The target is Transcription regulator AsnC/Lrp ligand binding domain-containing protein.

Target sequence: MATRAFILIETQVGRVRDVITELRTYDDVKTADAITGPYDVIALIESEDMGAVADLVTGKVQGIRGVMRTITCVTAG

Starting antibody Fv, numbered sequentially along each chain: VH: EVQLVQSGAEVKKPGSSVKVSCKASGYTFTNDIIHWVRQAPGQGLEWIGEINANTDLIKYNQKFKDRATLTVDKSTSTAYMELSSLRSEDTAVYYCAREFMRSTINALDVWGQGTLVTVSS VL: DIQMTQSPSSVSASVGDRVTITCKASQSVEDFLAWYQQKPGKSPKLLIYKANNLQSGVPSRFSDSGSGTDFTLTISSLQPEDFATYFCQQNVDSPATFGGGTKVEIK

Modelled complex:
């Protein structure tokens, strides 16, 4: 059973496209899009379980150059 | 304690290639973006490109994209820059430099000692 | 590409002088500007990162000011070891770009 989460990402100025490009290299990242508002990128993650989501976020997404802050939004239904 | 050690100086003929190595020590290599920057005699600094040692994502200065190749060997913590079709204007000191990916510094905090590449006919 | 314009290209100064070097970006880099010092025959050394943050071991006589597009590196009282070439850099957008350099020489 896949676990779905949306990640809201704030980036450094000028890094939005670079962050999206790198996000799209990860198998569990299904979409990554530039957005308006207080965050710059939204990514849809589908992983094996919540542990895999957390590992991707802390081990990869937060380590992408230009990523300032992330919020993980797990789907409620 | 964190160091980048580059391979030695090289003398090359026009049309040949050069491959410069950059070995990291004193830390975990996969937290780095390795930049390559060159400096022709008496000139400023020119960015060649970068490679994310974690993801292998590469970006090139468009000037070099058809001639430069950046790679990393994670098992030896070594980055490589290969420049092909050398010309006399490629004579320069070539630097590798580290950007620590998990900080918001956005700067090159560790530099290799430089590798002089001389291209002469 | 973000162009970095650095001035002056050289300055002659004496020990104890205040030296200022300017760096202008063609578009905003917020506060993500770095300054490097390079002595002859040596690799560049990071002095200041993210505008106004001194790298460990850098003397407090080095400072910068500015944000957005206009930045100034100041050496408040020049010392003999400060005669070098100084470069600004942005690394917000690819390609990363450097200013043309400012050589600080003995008057």
């Amino acid at each position: 059973m896949a676990t779905r989460a949306f990640i809201l990402i704030e980036t450094q100025v000028g890094r939005v496209r670079d962050v999206i490009t790198e996000l799209r290299t990860y198998d569990d990242v299904k979409t990554a899009d530039a957005i308006t508002g207080p965050y710059d990128v939204i990514a849809l993650i589908e992983s094996e379980d919540m542990g895999a989501v957390a590992d991707l976020v802390t081990g990869k997404v937060q380590g992408i150059r230009g990523v300032m802050r992330t919020i993980t939004c797990v789907t409620a239904g | 304690e964190v160091q980048l050690v580059q391979s030695g100086a090289e003398v090359k003929k026009p049309g040949s290639s050069v491959k410069v190595s950059c070995k990291a020590s004193g830390y975990t290599f996969t937290n780095d973006i390795i930049h390559w920057v060159r400096q022709a005699p008496g000139q400023g600094l020119e960015w060649i490109g970068e490679i994310n040692a974690n993801t292998d994502l590469i970006k090139y200065n468009q000037k070099f994209k058809d001639r430069a190749t950046l790679t990393v060997d994670k098992s030896t913590s070594t980055a490589y820059m290969e420049l092909s079709s050398l010309r006399s204007e490629d004579t320069a000191v070539y630097y590798c430099a580290r950007e620590f990916m998990r900080s918001t510094i956005n700067a090159l905090d560790v530099w290799g000692q430089g590798t002089l590449v001389t291209v002469s006919s | 590409d973000i162009q970095m314009t650095q001035s002056p290209s050289s300055v002659s100064a004496s020990v104890g002088d205040r030296v200022t070097i300017t760096c202008k970006a063609s578009q905003s880099v917020e506060d993500f500007l770095a300054w490097y010092q390079q002595k002859p025959g040596k690799s560049p050394k990071l002095l200041i990162y993210k505008a106004n943050n001194l790298q460990s071991g850098v003397p407090s006589r080095f400072s910068d000011s500015g944000s957005g597009t206009d930045f100034t590196l100041t050496i408040s009282s020049l010392q003999p070891e400060d005669f070098a070439t100084y470069f600004c850099q942005q690394n917000v957008d690819s390609p990363a770009t450097f200013g043309g350099g400012t050589k600080v020489e003995i008057k």

All the structures and binding effects described here are predicted by computation, and none has been measured.

Q: The starting design has no reliable placement on the target, so the contacts of heavy-chain Ile33 are unknown. What does p.Ile33Ala do in CDR-H1?

A: The predicted effect is negative, and the starting design remains the parent sequence. The candidate cannot be placed either, so a loss of hydrophobic packing is only a guess.

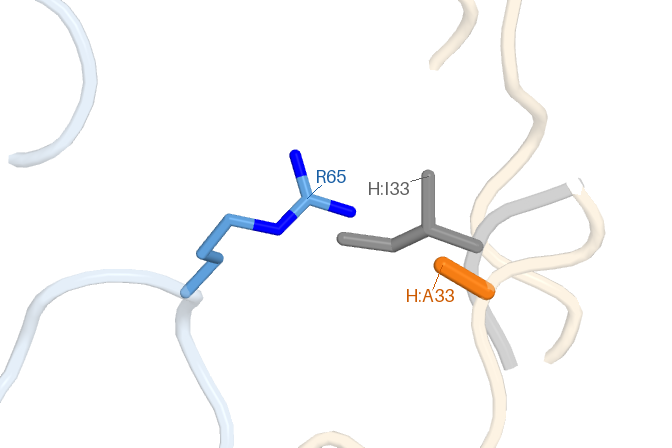
Heavy-chain p.Ile33Ala with target Arg65, showing the old side chain in gray, the new one in orange and the target in blue. The close-ups each come from a single predicted structure, whose polar contacts are dashed; a bond that most other predictions lack is treated as absent in the text.

Q: Heavy-chain Glu99, in CDR-H3, also has no known partners. How does p.Glu99Tyr fare?

A: This change has a negative predicted effect and is dropped. Losing the charge or adding a bulky ring could be responsible, but the complex stays too uncertain to tell.

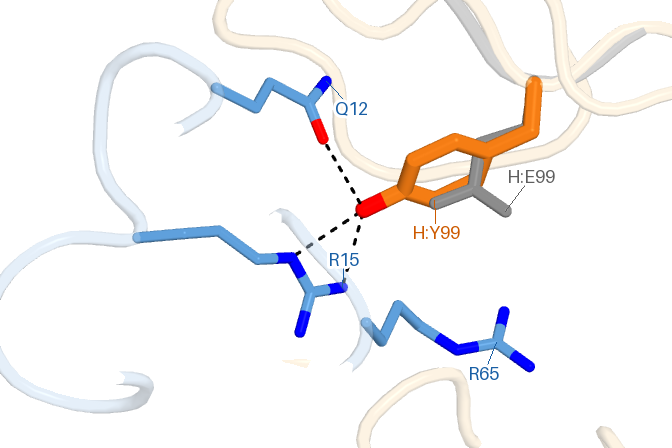
Heavy-chain p.Glu99Tyr with target Gln12, Arg15 and Arg65.

Q: Light-chain p.Asn91Asp turns a CDR-L3 amide, its contacts unknown, into an acid. What follows?

A: The predicted effect is negative, so the parent sequence stays. No dependable contacts emerge to explain it.

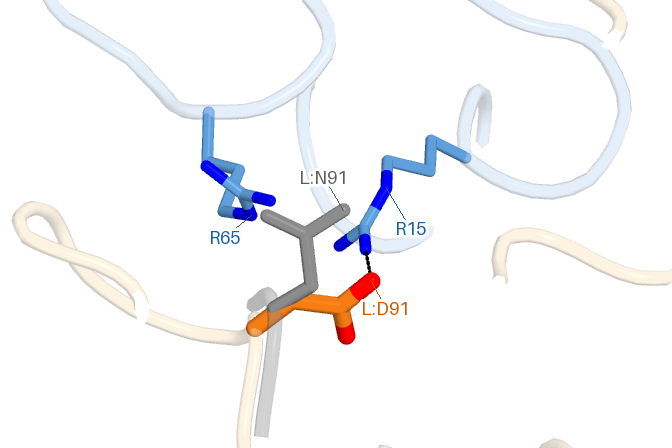
Light-chain p.Asn91Asp with target Arg15 and Arg65.

Q: What about light-chain p.Val29Phe, which enlarges a hydrophobic CDR-L1 residue with no established target contacts?

A: The predicted effect is about neutral, and valine stays. How the antibody sits on the target is still unresolved.

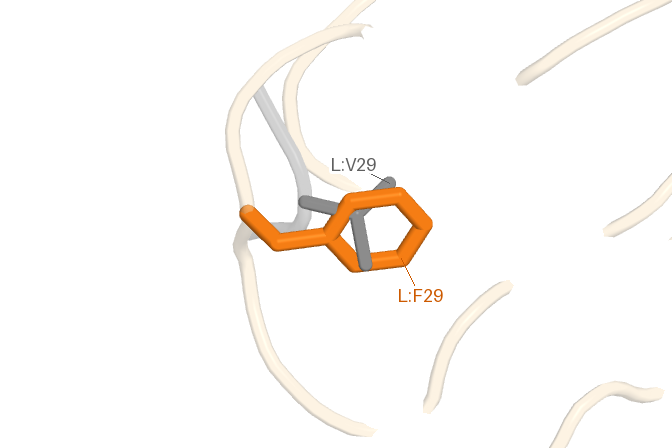
Light-chain p.Val29Phe, with no target residue near enough to draw.

Q: Heavy-chain p.Leu57Arg puts a charge at a CDR-H2 position whose partners are unknown. How does it compare?

A: Its predicted effect is negative, and it is set aside. Without a trustworthy complex, the cause remains open.

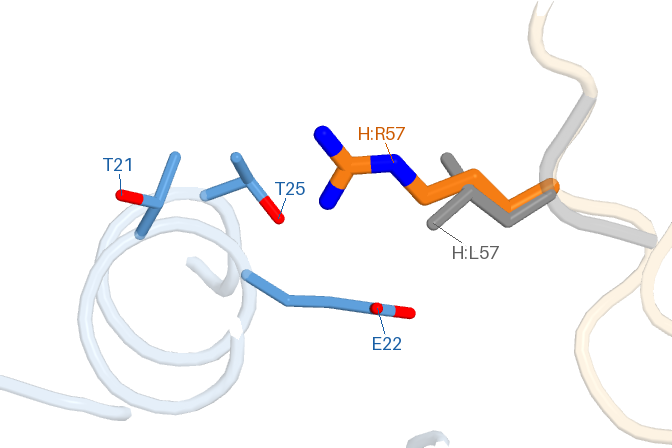
Heavy-chain p.Leu57Arg with target Thr21, Glu22 and Thr25.

Q: Heavy-chain Thr104, in CDR-H3, likewise has no assignable contacts. What does p.Thr104Arg do?

A: The predicted effect is positive, and this candidate becomes the parent sequence. The antibody now docks with confidence, its Arg104 hydrogen bonding to the backbone of target Gln62 and Val67. The long side chain probably reaches carbonyls that threonine cannot.

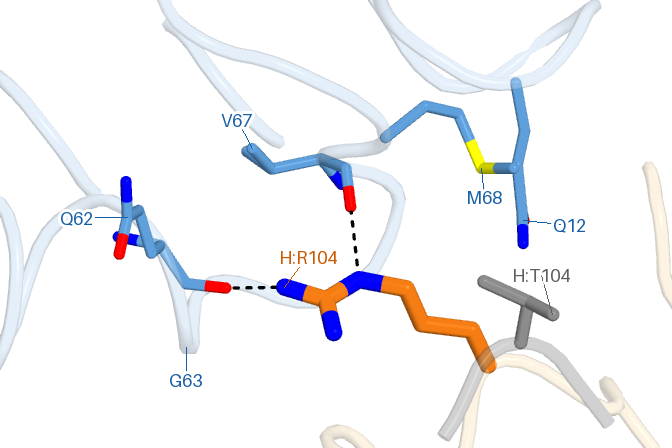
Heavy-chain p.Thr104Arg with target Gln12, Gln62, Gly63, Val67 and Met68.

Q: Heavy-chain Lys59, in CDR-H2, forms a salt bridge with target Asp18 but lies near the like charge of target Arg15. What comes of p.Lys59Tyr?

A: The predicted effect is negative, so lysine stays. The placement becomes uncertain, suggesting that the salt bridge is worth more than relief from the repulsion.

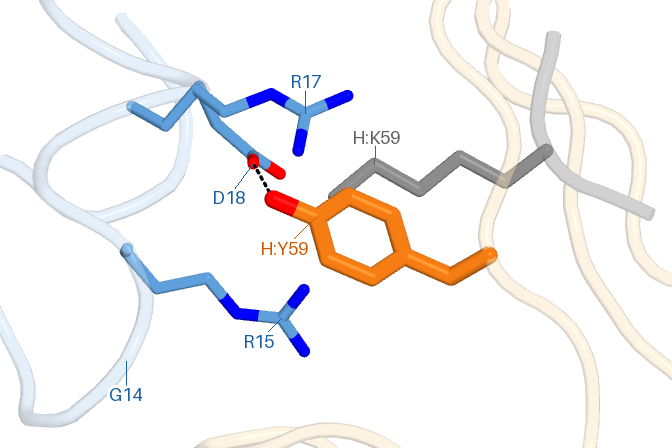
Heavy-chain p.Lys59Tyr with target Gly14, Arg15, Arg17 and Asp18.

Q: Light-chain Asn91 now hydrogen bonds to target Arg15 through both backbone and side chain. How does p.Asn91Glu fare?

A: It is rejected, with a negative predicted effect and no reliable docking. An acid might seem to suit arginine, yet aspartate also fared worse here, so the position may tolerate negative charge poorly.

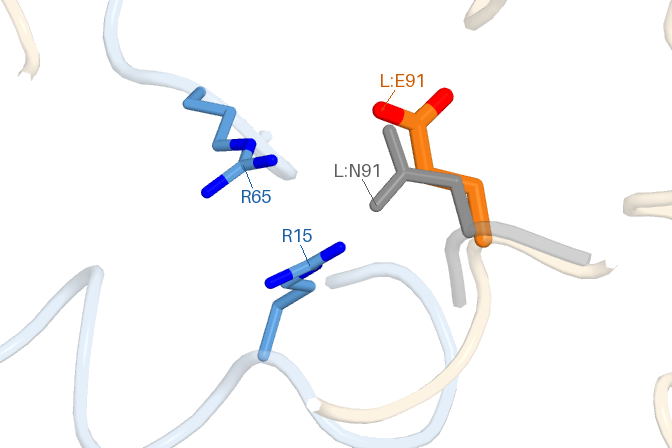
Light-chain p.Asn91Glu with target Arg15 and Arg65.

Q: Heavy-chain Leu57 makes no consistent contact with the target in the parent sequence. What does p.Leu57Tyr do?

A: The predicted effect is positive, and the change is carried forward. Tyrosine rests against Glu22 on a target helix. Heavy-chain Thr55 switches from packing against that glutamate to hydrogen bonding with it and meets target Lys60, while heavy-chain Asn52 gains a hydrogen bond to the backbone of target Gly63. Heavy-chain Arg102 and Arg104 lose their bonds to the backbone of target Gly59 and Gln62, respectively. The broad ring may seat CDR-H2 well enough to outweigh those losses.

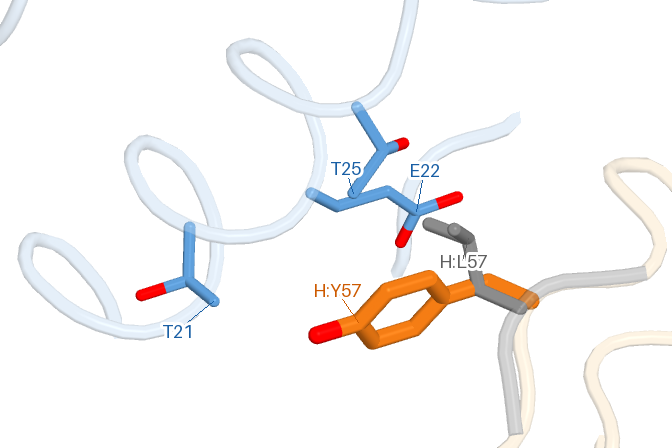
Heavy-chain p.Leu57Tyr with target Thr21, Glu22 and Thr25.

Q: With heavy-chain Asn52 in CDR-H2 bonded to the backbone of target Gly63, what is the effect of p.Asn52Asp?

A: The predicted effect is strongly negative, and asparagine stays. The candidate has no dependable placement, plausibly because aspartate cannot donate a hydrogen bond to a backbone carbonyl.

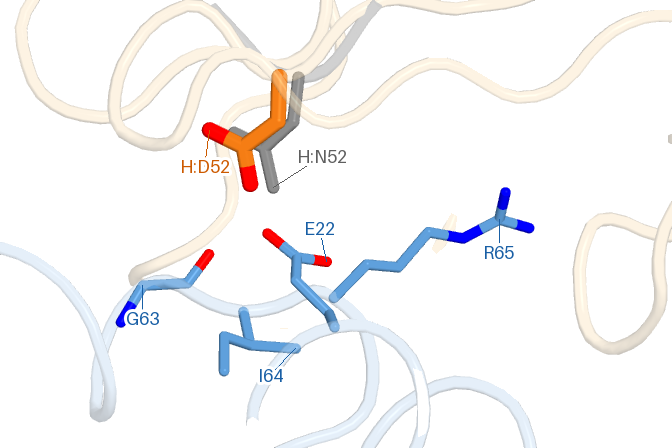
Heavy-chain p.Asn52Asp with target Glu22, Gly63, Ile64 and Arg65.

Q: Light-chain Val92, in CDR-L3, only grazes target Gly14 and Arg15. How does p.Val92Gln compare?

A: A strongly positive predicted effect makes this the parent sequence. The glutamine's backbone hydrogen bonds to target Arg15, as does heavy-chain Asn106, and light-chain Phe32 settles against target Gly14 and Arg15. Like-charge encounters disappear between heavy-chain Lys59 and target Arg15, and between heavy-chain Lys74 and target Lys60. Since glutamine bonds through its backbone, the gain probably reflects a better fit across the surrounding interface.

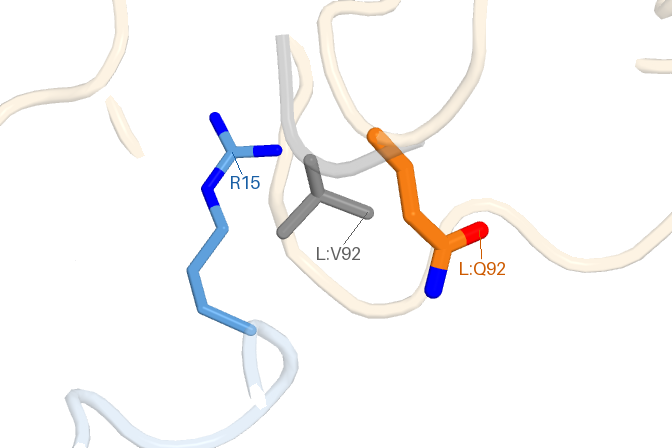
Light-chain p.Val92Gln with target Arg15.

Q: Heavy-chain Tyr57 lies against target Glu22. What happens with p.Tyr57His?

A: The predicted effect is negative, and tyrosine is retained. Histidine touches the same residue, so the contacts alone do not explain the difference. Its smaller ring may offer less packing surface.

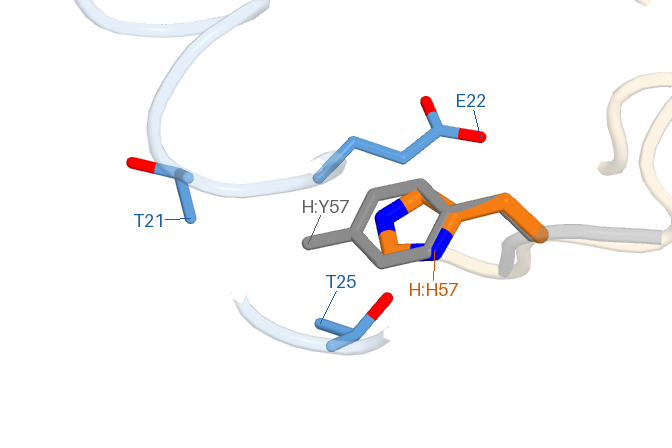
Heavy-chain p.Tyr57His with target Thr21, Glu22 and Thr25.

Q: Heavy-chain Asn52 still bonds to the backbone of target Gly63. What does p.Asn52Thr do?

A: Its predicted effect is strongly negative, and it is discarded. The docking becomes unreliable. Threonine can donate a hydrogen bond but is shorter and branched, so this result and the aspartate one suggest that both a donor and the proper reach matter.

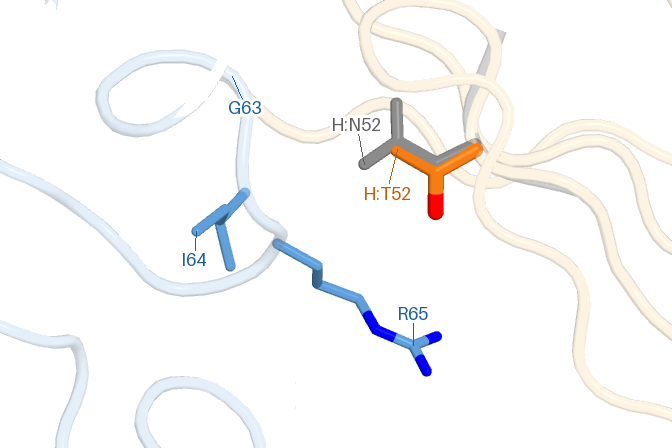
Heavy-chain p.Asn52Thr with target Gly63, Ile64 and Arg65.

Q: Heavy-chain Asn106, in CDR-H3, hydrogen bonds to target Gln12 and Arg15. How does p.Asn106Asp fare?

A: The predicted effect is roughly neutral, leaving the parent sequence in place. Aspartate keeps the bond to target Gln12 and forms a salt bridge with target Arg15, but the backbone of heavy-chain Arg104 loses its bond to target Gln12. Gain and loss may cancel.

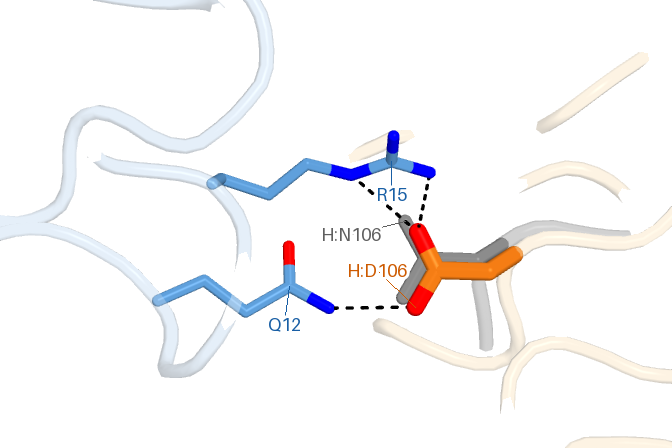
Heavy-chain p.Asn106Asp with target Gln12 and Arg15.

Q: Heavy-chain Asn54, in CDR-H2, sits against target Gly63. What comes of p.Asn54Phe?

A: The change is kept, as its predicted effect is positive. Phenylalanine covers target Gly59 as well as Gly63. Lacking side chains, these helical glycines likely leave an open surface that suits a flat ring.

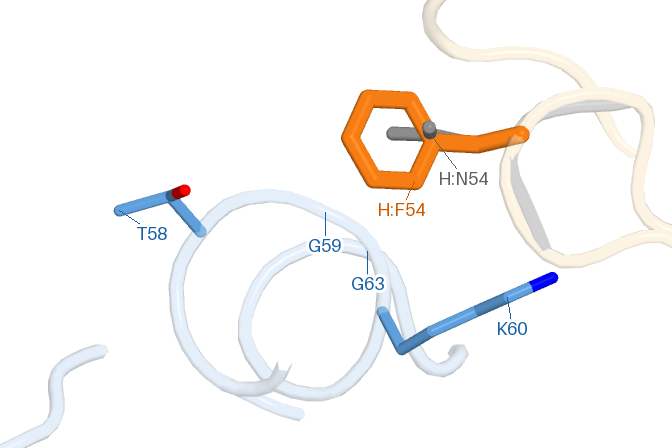
Heavy-chain p.Asn54Phe with target Thr58, Gly59, Lys60 and Gly63.

Q: Heavy-chain Thr55, in CDR-H2, hydrogen bonds to target Glu22 and, through its backbone, to target Lys60, while touching target Lys60, Gly63 and Ile64. What does p.Thr55Trp do?

A: The predicted effect is strongly negative, so threonine stays. The candidate cannot be placed reliably. Tryptophan removes the hydroxyl and is probably too large for this niche.

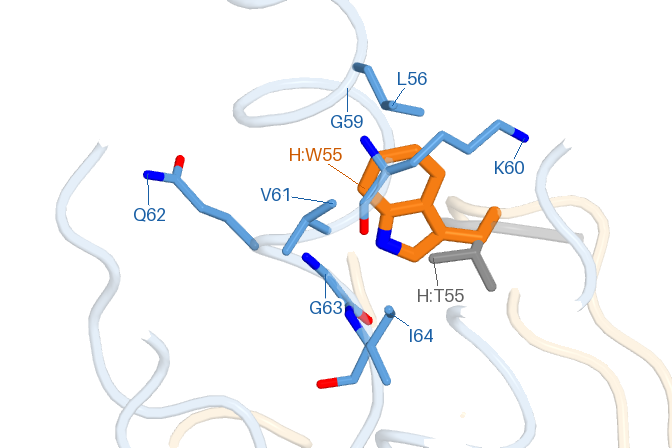
Heavy-chain p.Thr55Trp with target Leu56 and Gly59 through Ile64.

Q: Heavy-chain Asp56, in CDR-H2, forms a salt bridge with target Lys60. How does p.Asp56Gly compare?

A: The predicted effect is about neutral, and the change is not adopted. Glycine makes no lasting target contact, so the bridge may contribute little, as is common for ion pairs exposed to water.

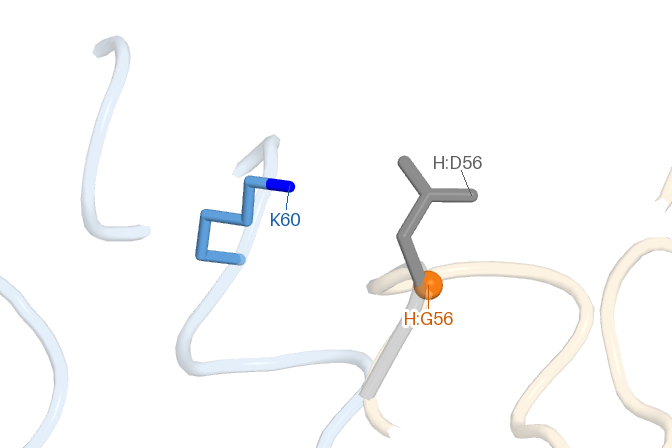
Heavy-chain p.Asp56Gly with target Lys60.

The best design combines heavy-chain p.Asn54Phe/p.Leu57Tyr/p.Thr104Arg with light-chain p.Val92Gln. Relative to the start, the predicted effect is strongly positive, and the interface is modelled with confidence.

Final sequence: VH: EVQLVQSGAEVKKPGSSVKVSCKASGYTFTNDIIHWVRQAPGQGLEWIGEINAFTDYIKYNQKFKDRATLTVDKSTSTAYMELSSLRSEDTAVYYCAREFMRSRINALDVWGQGTLVTVSS VL: DIQMTQSPSSVSASVGDRVTITCKASQSVEDFLAWYQQKPGKSPKLLIYKANNLQSGVPSRFSDSGSGTDFTLTISSLQPEDFATYFCQQNQDSPATFGGGTKVEIK

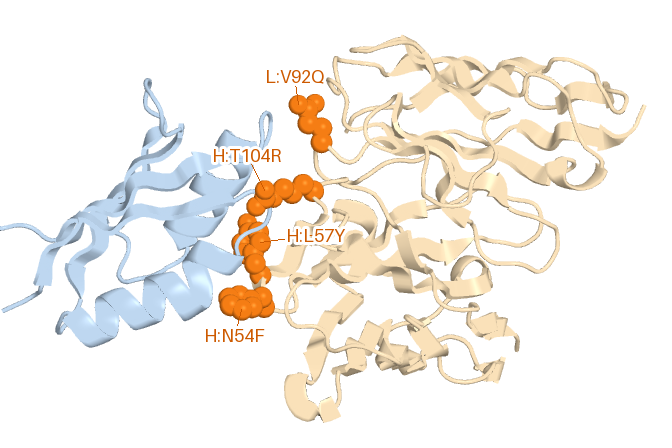
The whole final complex, with the target pale blue, the binder pale orange and the side chains that differ from the start as orange spheres.

Against this target, the predictions favor a heavy-chain CDR-H2 that pairs aromatic rings with small polar side chains. Its Phe54 covers target Gly59 and Gly63 and its Tyr57 lies on target Glu22, while its Asn52 and Thr55 hydrogen bond to target Gly63 and Glu22, respectively. They also favor heavy-chain Arg104, which in the final complex rests on target Met68 and bonds through its backbone to target Gln12.

The target's charged residues each have suitable partners in the model. Target Arg65 forms salt bridges with heavy-chain Glu50 and Glu99 and is flanked by heavy-chain Ile33 and Met101, which may explain why replacing Ile33 or Glu99 fares poorly. Target Asp18 pairs with heavy-chain Lys59. Neutral partners appear sufficient for target Arg15: the backbones of light-chain Asn91 and Gln92, the ring of light-chain Phe32 and the amide of heavy-chain Asn106.

The predictions argue against acids at light-chain position 91 and, in the heavy chain, against aspartate or threonine at 52, tryptophan's bulk at 55, arginine or histidine at 57, and trading the lysine at 59 for tyrosine. Salt bridges from heavy-chain positions 56 and 106 appear optional.